# Side-chain swaps in an antibody against bacterial carbonic anhydrase

Our target is a bacterial carbonic anhydrase: MSHGKFASLITCMDGRVQNAGNEFMKKTFNVDYVDVITEPGPNKILSENNLNAIVDNIYKRVDVSVFSHGSDVIAVAGHYDCAGNPVNKETQDIQTANAAKLIKAKFPDKKVIGLWIDKDFKTAEIIYTAE

Our starting antibody Fv, numbered sequentially along each chain, is: VH: DVQLQESGPSLVKPSQTLSLTCSVTGDSVTSDAWSWIRKFPGNRLEYMGFVNIKGKTHYNPSLKSRISITRDTSKNQYYLDLNSVTTEDTATYYCANVFLDYWGQGTLVTVSA VL: DIVLTQSPATLSVTPGNSVSLSCRASQSIVYFLHWYQQKSHESPRLLIKYASTRVSGIPSRFSGSGSGTDFTLSINSVETEDFGMYFCQQAQGPRFTFGGGTKLEIK

The two are predicted to dock like this:
Amino acid sequence: MSHGKFASLITCMDGRVQNAGNEFMKKTFNVDYVDVITEPGPNKILSENNLNAIVDNIYKRVDVSVFSHGSDVIAVAGHYDCAGNPVNKETQDIQTANAAKLIKAKFPDKKVIGLWIDKDFKTAEIIYTAE
Amino acid sequence: DVQLQESGPSLVKPSQTLSLTCSVTGDSVTSDAWSWIRKFPGNRLEYMGFVNIKGKTHYNPSLKSRISITRDTSKNQYYLDLNSVTTEDTATYYCANVFLDYWGQGTLVTVSA
Amino acid sequence: DIVLTQSPATLSVTPGNSVSLSCRASQSIVYFLHWYQQKSHESPRLLIKYASTRVSGIPSRFSGSGSGTDFTLSINSVETEDFGMYFCQQAQGPRFTFGGGTKLEIK
């Protein structure tokens, strides 16, 4: 049984971004494991602030990461060339920030950030830190 | 199917420690986070705290100096210890998972001289 | 900590009539609030998640509304099986505090 440090990452299901997101979280926050919660374009889905079955399920999975696994950091990511959210980086960053604000409202004692995974599918950057 | 069952004394004297056991079947006690909740005679509910899969605890501030939640992985059980009880601690005590999806049946504990 | 204040403490209603139960948070919790029902001699049952989302299997006569600090549980055409205690709970955690409850009883 391993119960090292966990972080939570809400990201697109796109296979191209998985390594970049996971490695960024592990290195930046010095965690052993990353709980990955995926949807097609979850930054858009969450930013719409419209409770539906998909959003409910995202919250359930983040709840497990935070309360069962003890994650103290939660990230929401957008990425280049997202089929589930086919808009430019400027628009995605606004959506990602809005999603992060909502996640912070649910988990006010946790660090919540927004990420962008760039066109090389290797570089991730923090575009927003929720307060 | 996950089942939770509380056990322990039904009567505790003031100033003593109230100790309860929750037996978990259908899941491992280390696979989820587990909580204690109590219901007072006036029907008010109080979320007492929980223990996560790493054994880290979070307690209601009103109970912080008196409460302890622990686990025994070999018995698949988790426990509540509430120190220095008074008659105001008389309540029905429930074990539940942290998300309150499944609950035990509850056990009434009366604190009386 | 966030305090949830429920009112009224007791609500007497004749079956067939509709009621509204209030829950007020001491500060904004957006929509992160759940509603529970507890009948005599039973464990609490989750009715509404996130202010307005009815849990599968809960009758459509139950509905929730509100956001920020003011929340309402509505029961249209109360049935005899609905009598009991109703609790709101803030869903941000880690303490998941409950409101004081409203007792729904027959008039």

Every structure and binding effect we discuss is computed, not measured.

## Heavy-chain K54N

With heavy-chain K54N, predicted binding is far stronger than in the starting design. Lysine simply rests against target H3. Asparagine keeps that contact and hydrogen-bonds to the backbone of target H3 and G4, so its short amide seems well matched to this loop. This mutant becomes our reference, the design we build on.

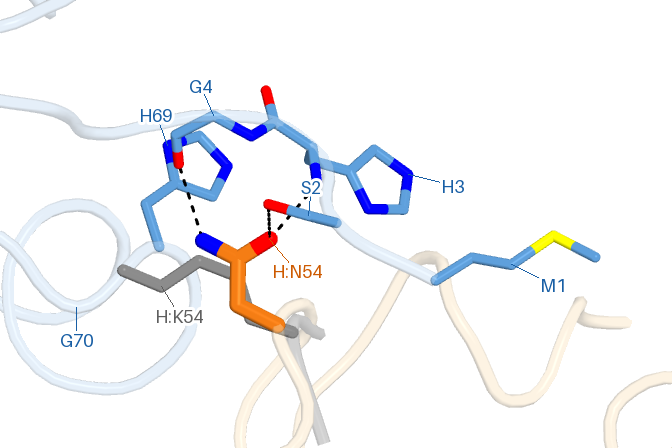
Heavy-chain K54N is shown near target H3 and G4, with the old side chain gray, the new one orange and target residues blue. These views use one predicted model apiece and draw its polar contacts as dashes; the description keeps to bonds found in a majority of the models.

## Heavy-chain L100E

Heavy-chain L100E is expected to leave the antibody far less able to bind than the reference. Neither residue touches the target consistently, so the contacts offer no explanation. Perhaps the charge unsettles CDR-H3. We keep leucine.

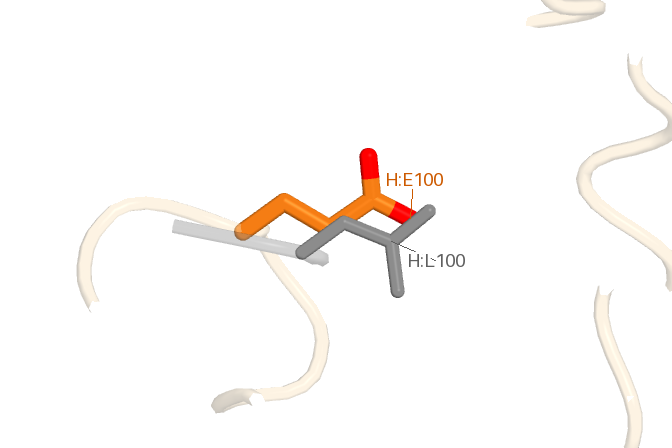
Heavy-chain L100E has no target residue close enough to draw.

## Light-chain F32Y

Light-chain F32Y is predicted to impair binding severely. Both rings lie against target Y59, A105 and K106, and the new hydroxyl adds hydrogen bonds to target Y59 and the L102 backbone. These contacts do not explain the loss, a reminder that extra hydrogen bonds guarantee nothing. Phenylalanine stays.

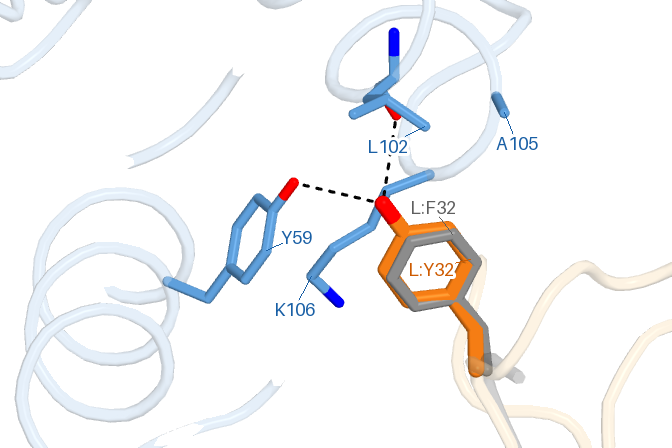
Light-chain F32Y sits among target Y59, L102, A105 and K106.

## Heavy-chain V98Y

Next comes heavy-chain V98Y: relative to the reference, computed binding deteriorates sharply. Valine, in CDR-H3, only grazes target F67 and S68. The mutant cannot be placed reliably on the target, so crowding by the larger ring is only a guess. We keep valine.

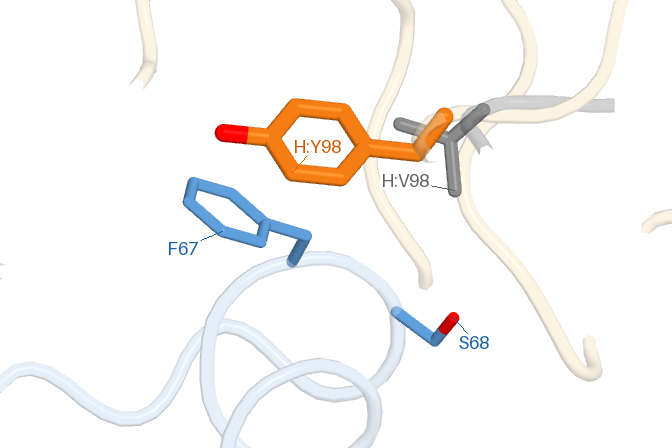
Heavy-chain V98Y is laid onto the reference's pose beside target F67 and S68.

## Light-chain Y31F + P94S

If we introduce light-chain Y31F + P94S, the prediction is weaker binding. The CDR-L1 ring still meets target L51 and Y59, but without its hydroxyl it loses the hydrogen bond to Y59. The serine merely brushes target F67. The missing bond is a plausible cause, though the swaps are not separated, and we keep neither.

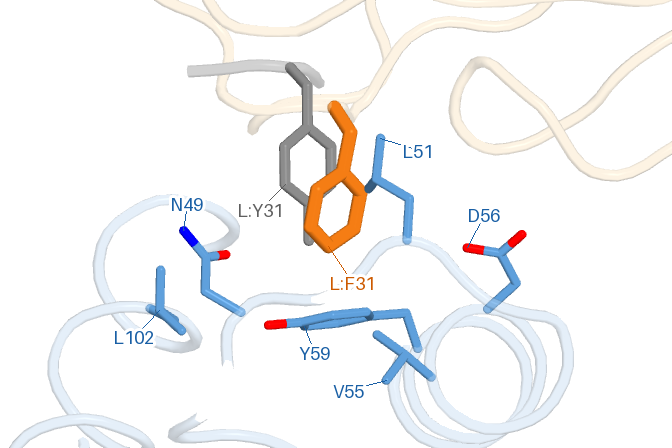
Light-chain Y31F appears near target L51 and Y59.

## Light-chain T53V + A91Y

In the light-chain T53V + A91Y mutant, modelled binding is stronger than in the reference. Valine settles against target L51, a nonpolar partner that threonine hardly reaches. In CDR-L3, alanine offers only a backbone hydrogen bond to target K106, whereas tyrosine reaches target D63, lying against it and hydrogen-bonding to it. Either swap could be helping, and both enter the reference.

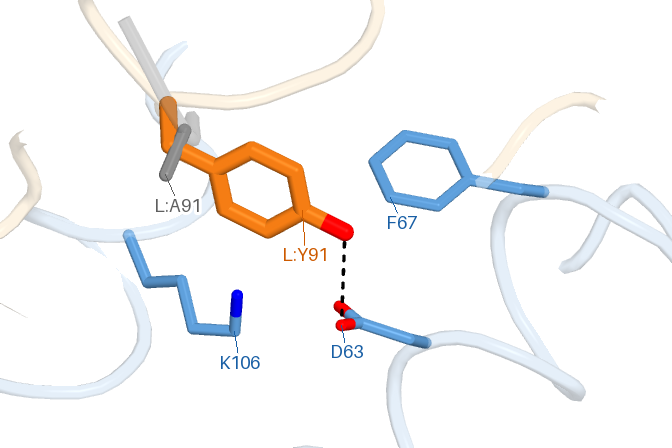
Light-chain A91Y is drawn with target D63, F67 and K106.

## Heavy-chain F99L + light-chain Q92I + P94S

Heavy-chain F99L + light-chain Q92I + P94S is expected to leave the antibody better able to bind. Leucine retains phenylalanine's contacts with target D63 and F67 but lets go of V64. Isoleucine gives up a hydrogen bond to the target A105 backbone and offers a nonpolar surface to target P108. Serine hydrogen-bonds to target D109, which proline only leans on. We cannot divide the credit, and all three join the reference.

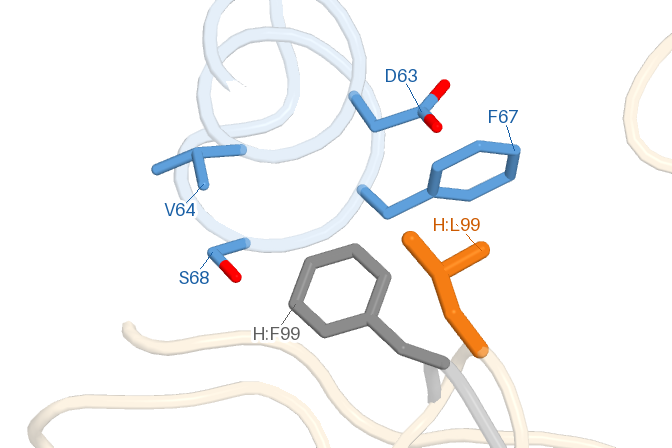
Heavy-chain F99L lies near target D63, V64 and F67.

## Light-chain F32Y in the updated reference

This time, light-chain F32Y is predicted to make little difference to binding. Again the ring keeps its partners and adds hydrogen bonds to target Y59 and the L102 backbone. The same contacts give a different outcome, suggesting that the surrounding design matters. With no clear gain, phenylalanine stays.

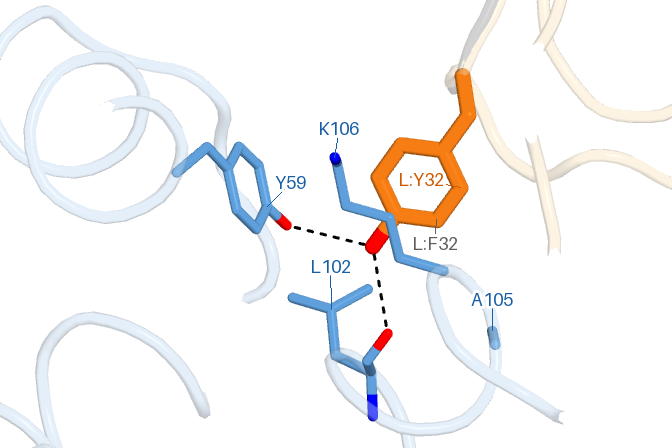
Light-chain F32Y is shown with target Y59, L102, A105 and K106.

## Heavy-chain D32N + light-chain Y31G + I92Q

For heavy-chain D32N + light-chain Y31G + I92Q, computed binding deteriorates. Asparagine preserves the hydrogen bond to target S68, and glutamine recovers its bond to the target A105 backbone. Glycine, however, loses target Y59 and scarcely reaches L51. Removing the ring is the likeliest cost, and the reference stands.

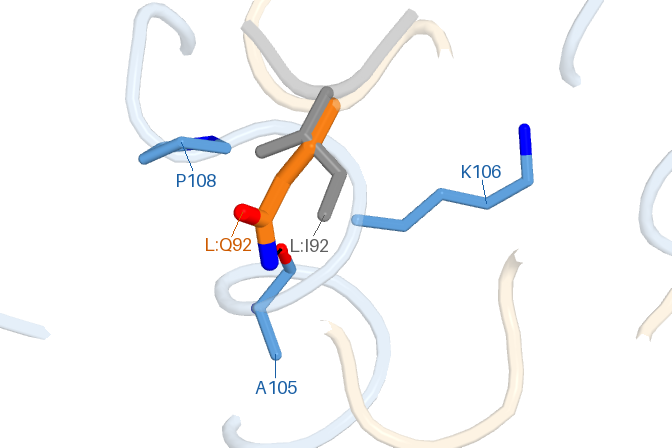
Light-chain I92Q appears beside target A105, K106 and P108.

## Light-chain Y31W + F32L + I92Y

If we introduce light-chain Y31W + F32L + I92Y, the predicted verdict is a large impairment. Tryptophan covers target L51 and Y59 but lacks the hydrogen bond to Y59. Leucine holds target K106 while losing Y59 and A105, and the new tyrosine still meets target P108. A poorer CDR-L1 fit around target Y59 may be responsible. We keep none of these swaps.

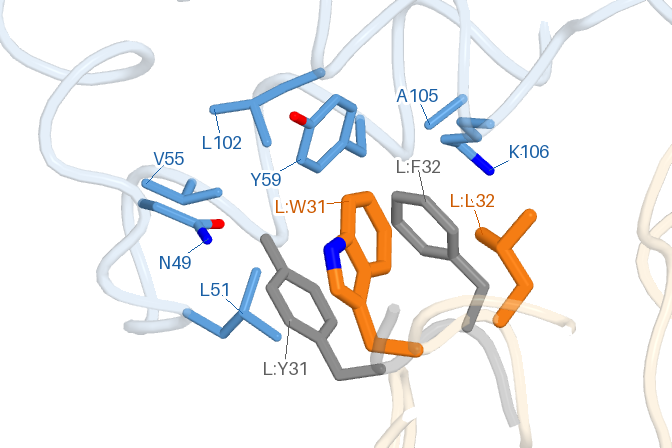
Light-chain Y31W + F32L is drawn with target L51, Y59, A105 and K106.

## Light-chain Y91N + S94D

In the light-chain Y91N + S94D mutant, modelled binding is far weaker than in the reference. Asparagine loses tyrosine's contacts with target D63 and F67, leaving a backbone hydrogen bond to target K106. Aspartate replaces the hydrogen bond to target D109 with a nearby like charge. Lost packing and repulsion could both contribute, and we discard the pair.

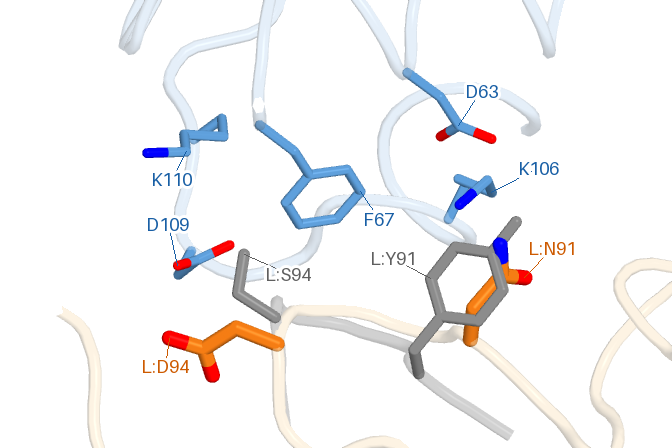
Light-chain Y91N + S94D is shown with target D63, F67, K106 and D109.

## Light-chain F96V

Light-chain F96V is expected to leave the antibody much less able to bind. The CDR-L3 phenylalanine rests against target F67, while valine finds no lasting partner. Heavy-chain contacts with target H3, F67 and S68 also drop away, suggesting that this ring pairing steadies the wider interface. Phenylalanine stays.

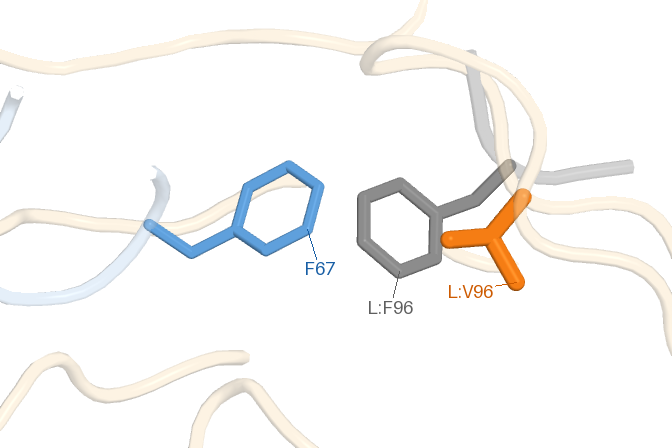
Light-chain F96V appears next to target F67.

## Heavy-chain D32L

Heavy-chain D32L is predicted to make no real difference to binding. The CDR-H1 aspartate hydrogen-bonds to target S68, which leucine only skims. That bond seems dispensable, although a new one from light-chain Y50 to target D63 might compensate. The reference is unchanged.

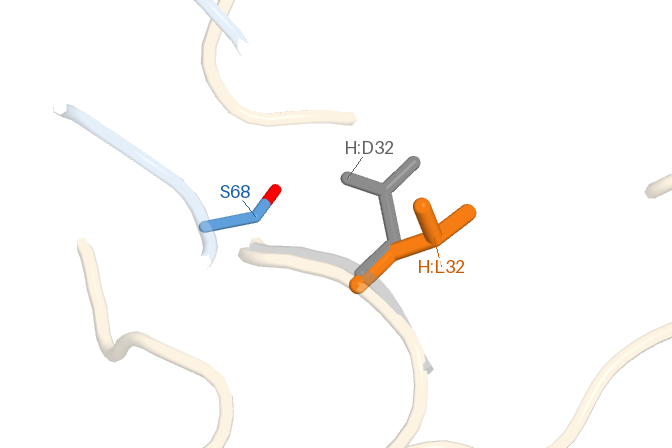
Heavy-chain D32L sits beside target S68.

## Light-chain Y50D + S52F + F96I

With light-chain Y50D + S52F + F96I, computed binding falls steeply. In CDR-L2, a ring touching target L51, Y59 and K106 gives way to a negative charge near target D56. The new phenylalanine sits closer against target L51 than serine does, but isoleucine loses target F67, just as valine does. Repulsion and lost aromatic contacts probably outweigh the gain, and we keep the reference.

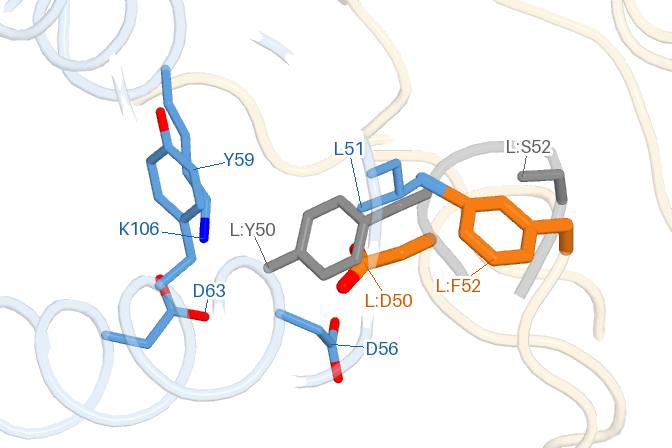
Light-chain Y50D + S52F is drawn with target L51, D56, Y59 and K106.

## Heavy-chain L99E + light-chain I92K

If we introduce heavy-chain L99E + light-chain I92K, the prediction is much weaker binding. Where leucine fits against target D63 and F67, glutamate brings a like charge near D63, a likely penalty. Lysine still touches target P108, but neighbouring CDR-L3 hydrogen bonds to target K106 and D109 disappear. Neither swap is kept.

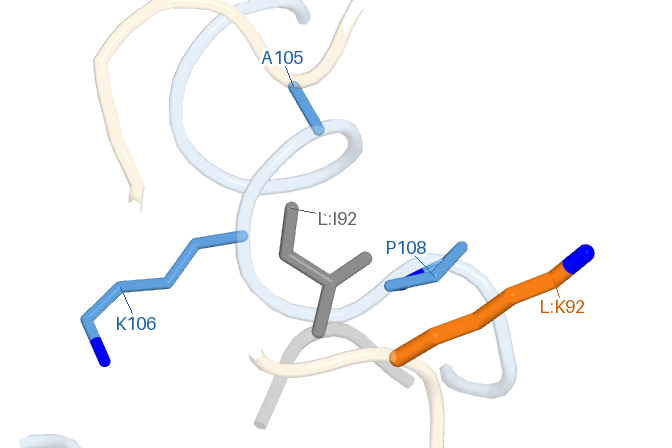
Light-chain I92K lies near target A105, K106 and P108.

## Heavy-chain D32Y + I53V + light-chain S94M

With heavy-chain D32Y + I53V + light-chain S94M, modelled binding is about as strong as in the reference. Tyrosine loses the hydrogen bond to target S68, while valine reproduces isoleucine's contacts with target H3, S68 and H69. Methionine trades the bond to target D109 for nonpolar contact with target V66 and F67. These effects may be small or may cancel, and the reference stands.

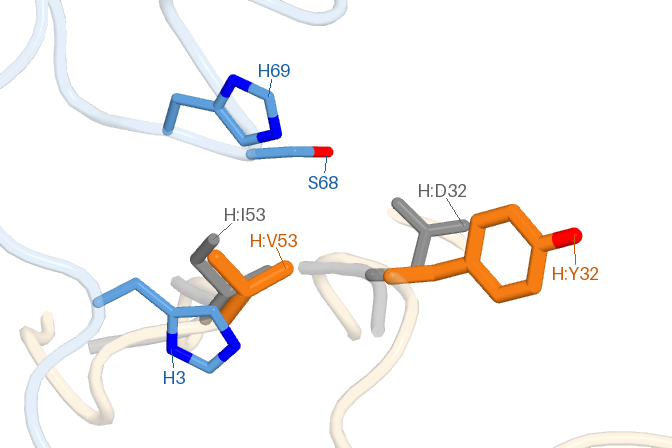
Heavy-chain D32Y + I53V is shown with target H3, S68 and H69.

## Light-chain Y31L

Light-chain Y31L is expected to leave the antibody less able to bind. Leucine loses both the packing and the hydrogen bond with target Y59, and only grazes L51. As with the other replacements here, tyrosine's combination of ring and hydroxyl seems hard to match, so we retain it.

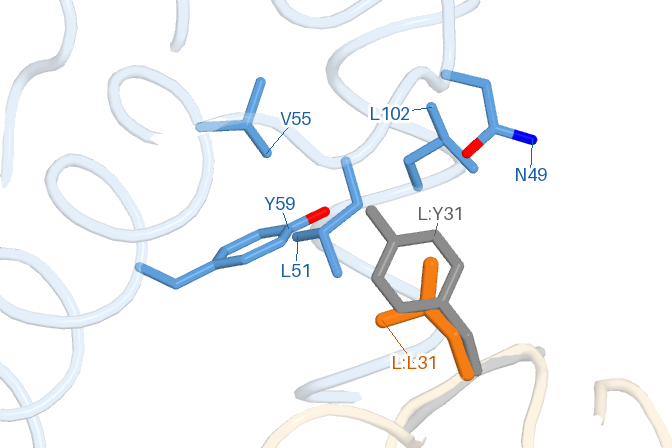
Light-chain Y31L appears near target L51 and Y59.

## What this target wants

Our best design carries heavy-chain K54N + F99L and light-chain T53V + A91Y + Q92I + P94S. It has a confidently modelled interface and is predicted to bind far better than the start.

Its sequence is: VH: DVQLQESGPSLVKPSQTLSLTCSVTGDSVTSDAWSWIRKFPGNRLEYMGFVNINGKTHYNPSLKSRISITRDTSKNQYYLDLNSVTTEDTATYYCANVLLDYWGQGTLVTVSA VL: DIVLTQSPATLSVTPGNSVSLSCRASQSIVYFLHWYQQKSHESPRLLIKYASVRVSGIPSRFSGSGSGTDFTLSINSVETEDFGMYFCQQYIGSRFTFGGGTKLEIK

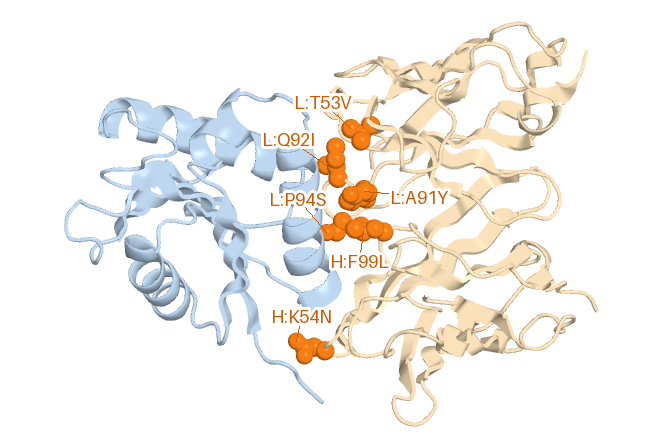
The final complex shows the target in pale blue, the antibody in pale orange and the side chains that differ from the start as orange spheres.

The predictions favor a core of light-chain aromatics: Y31, F32 and Y50 around target Y59, Y91 reaching target D63, and F96 against target F67. Smaller nonpolar side chains appear to suit heavy-chain 99 and light-chain 53 and 92, facing target F67, L51 and P108 respectively, though that evidence comes from combined swaps.

Among polar contacts, they most clearly favor asparagine at heavy-chain 54, bonding to the backbone of target H3 and G4. Heavy-chain 32 seems tolerant, and light-chain 94 appears to accept serine or methionine.

They argue against shrinking the light-chain rings, putting tyrosine at heavy-chain 98 or glutamate at heavy-chain 100, and placing acidic side chains beside target D56, D63 or D109.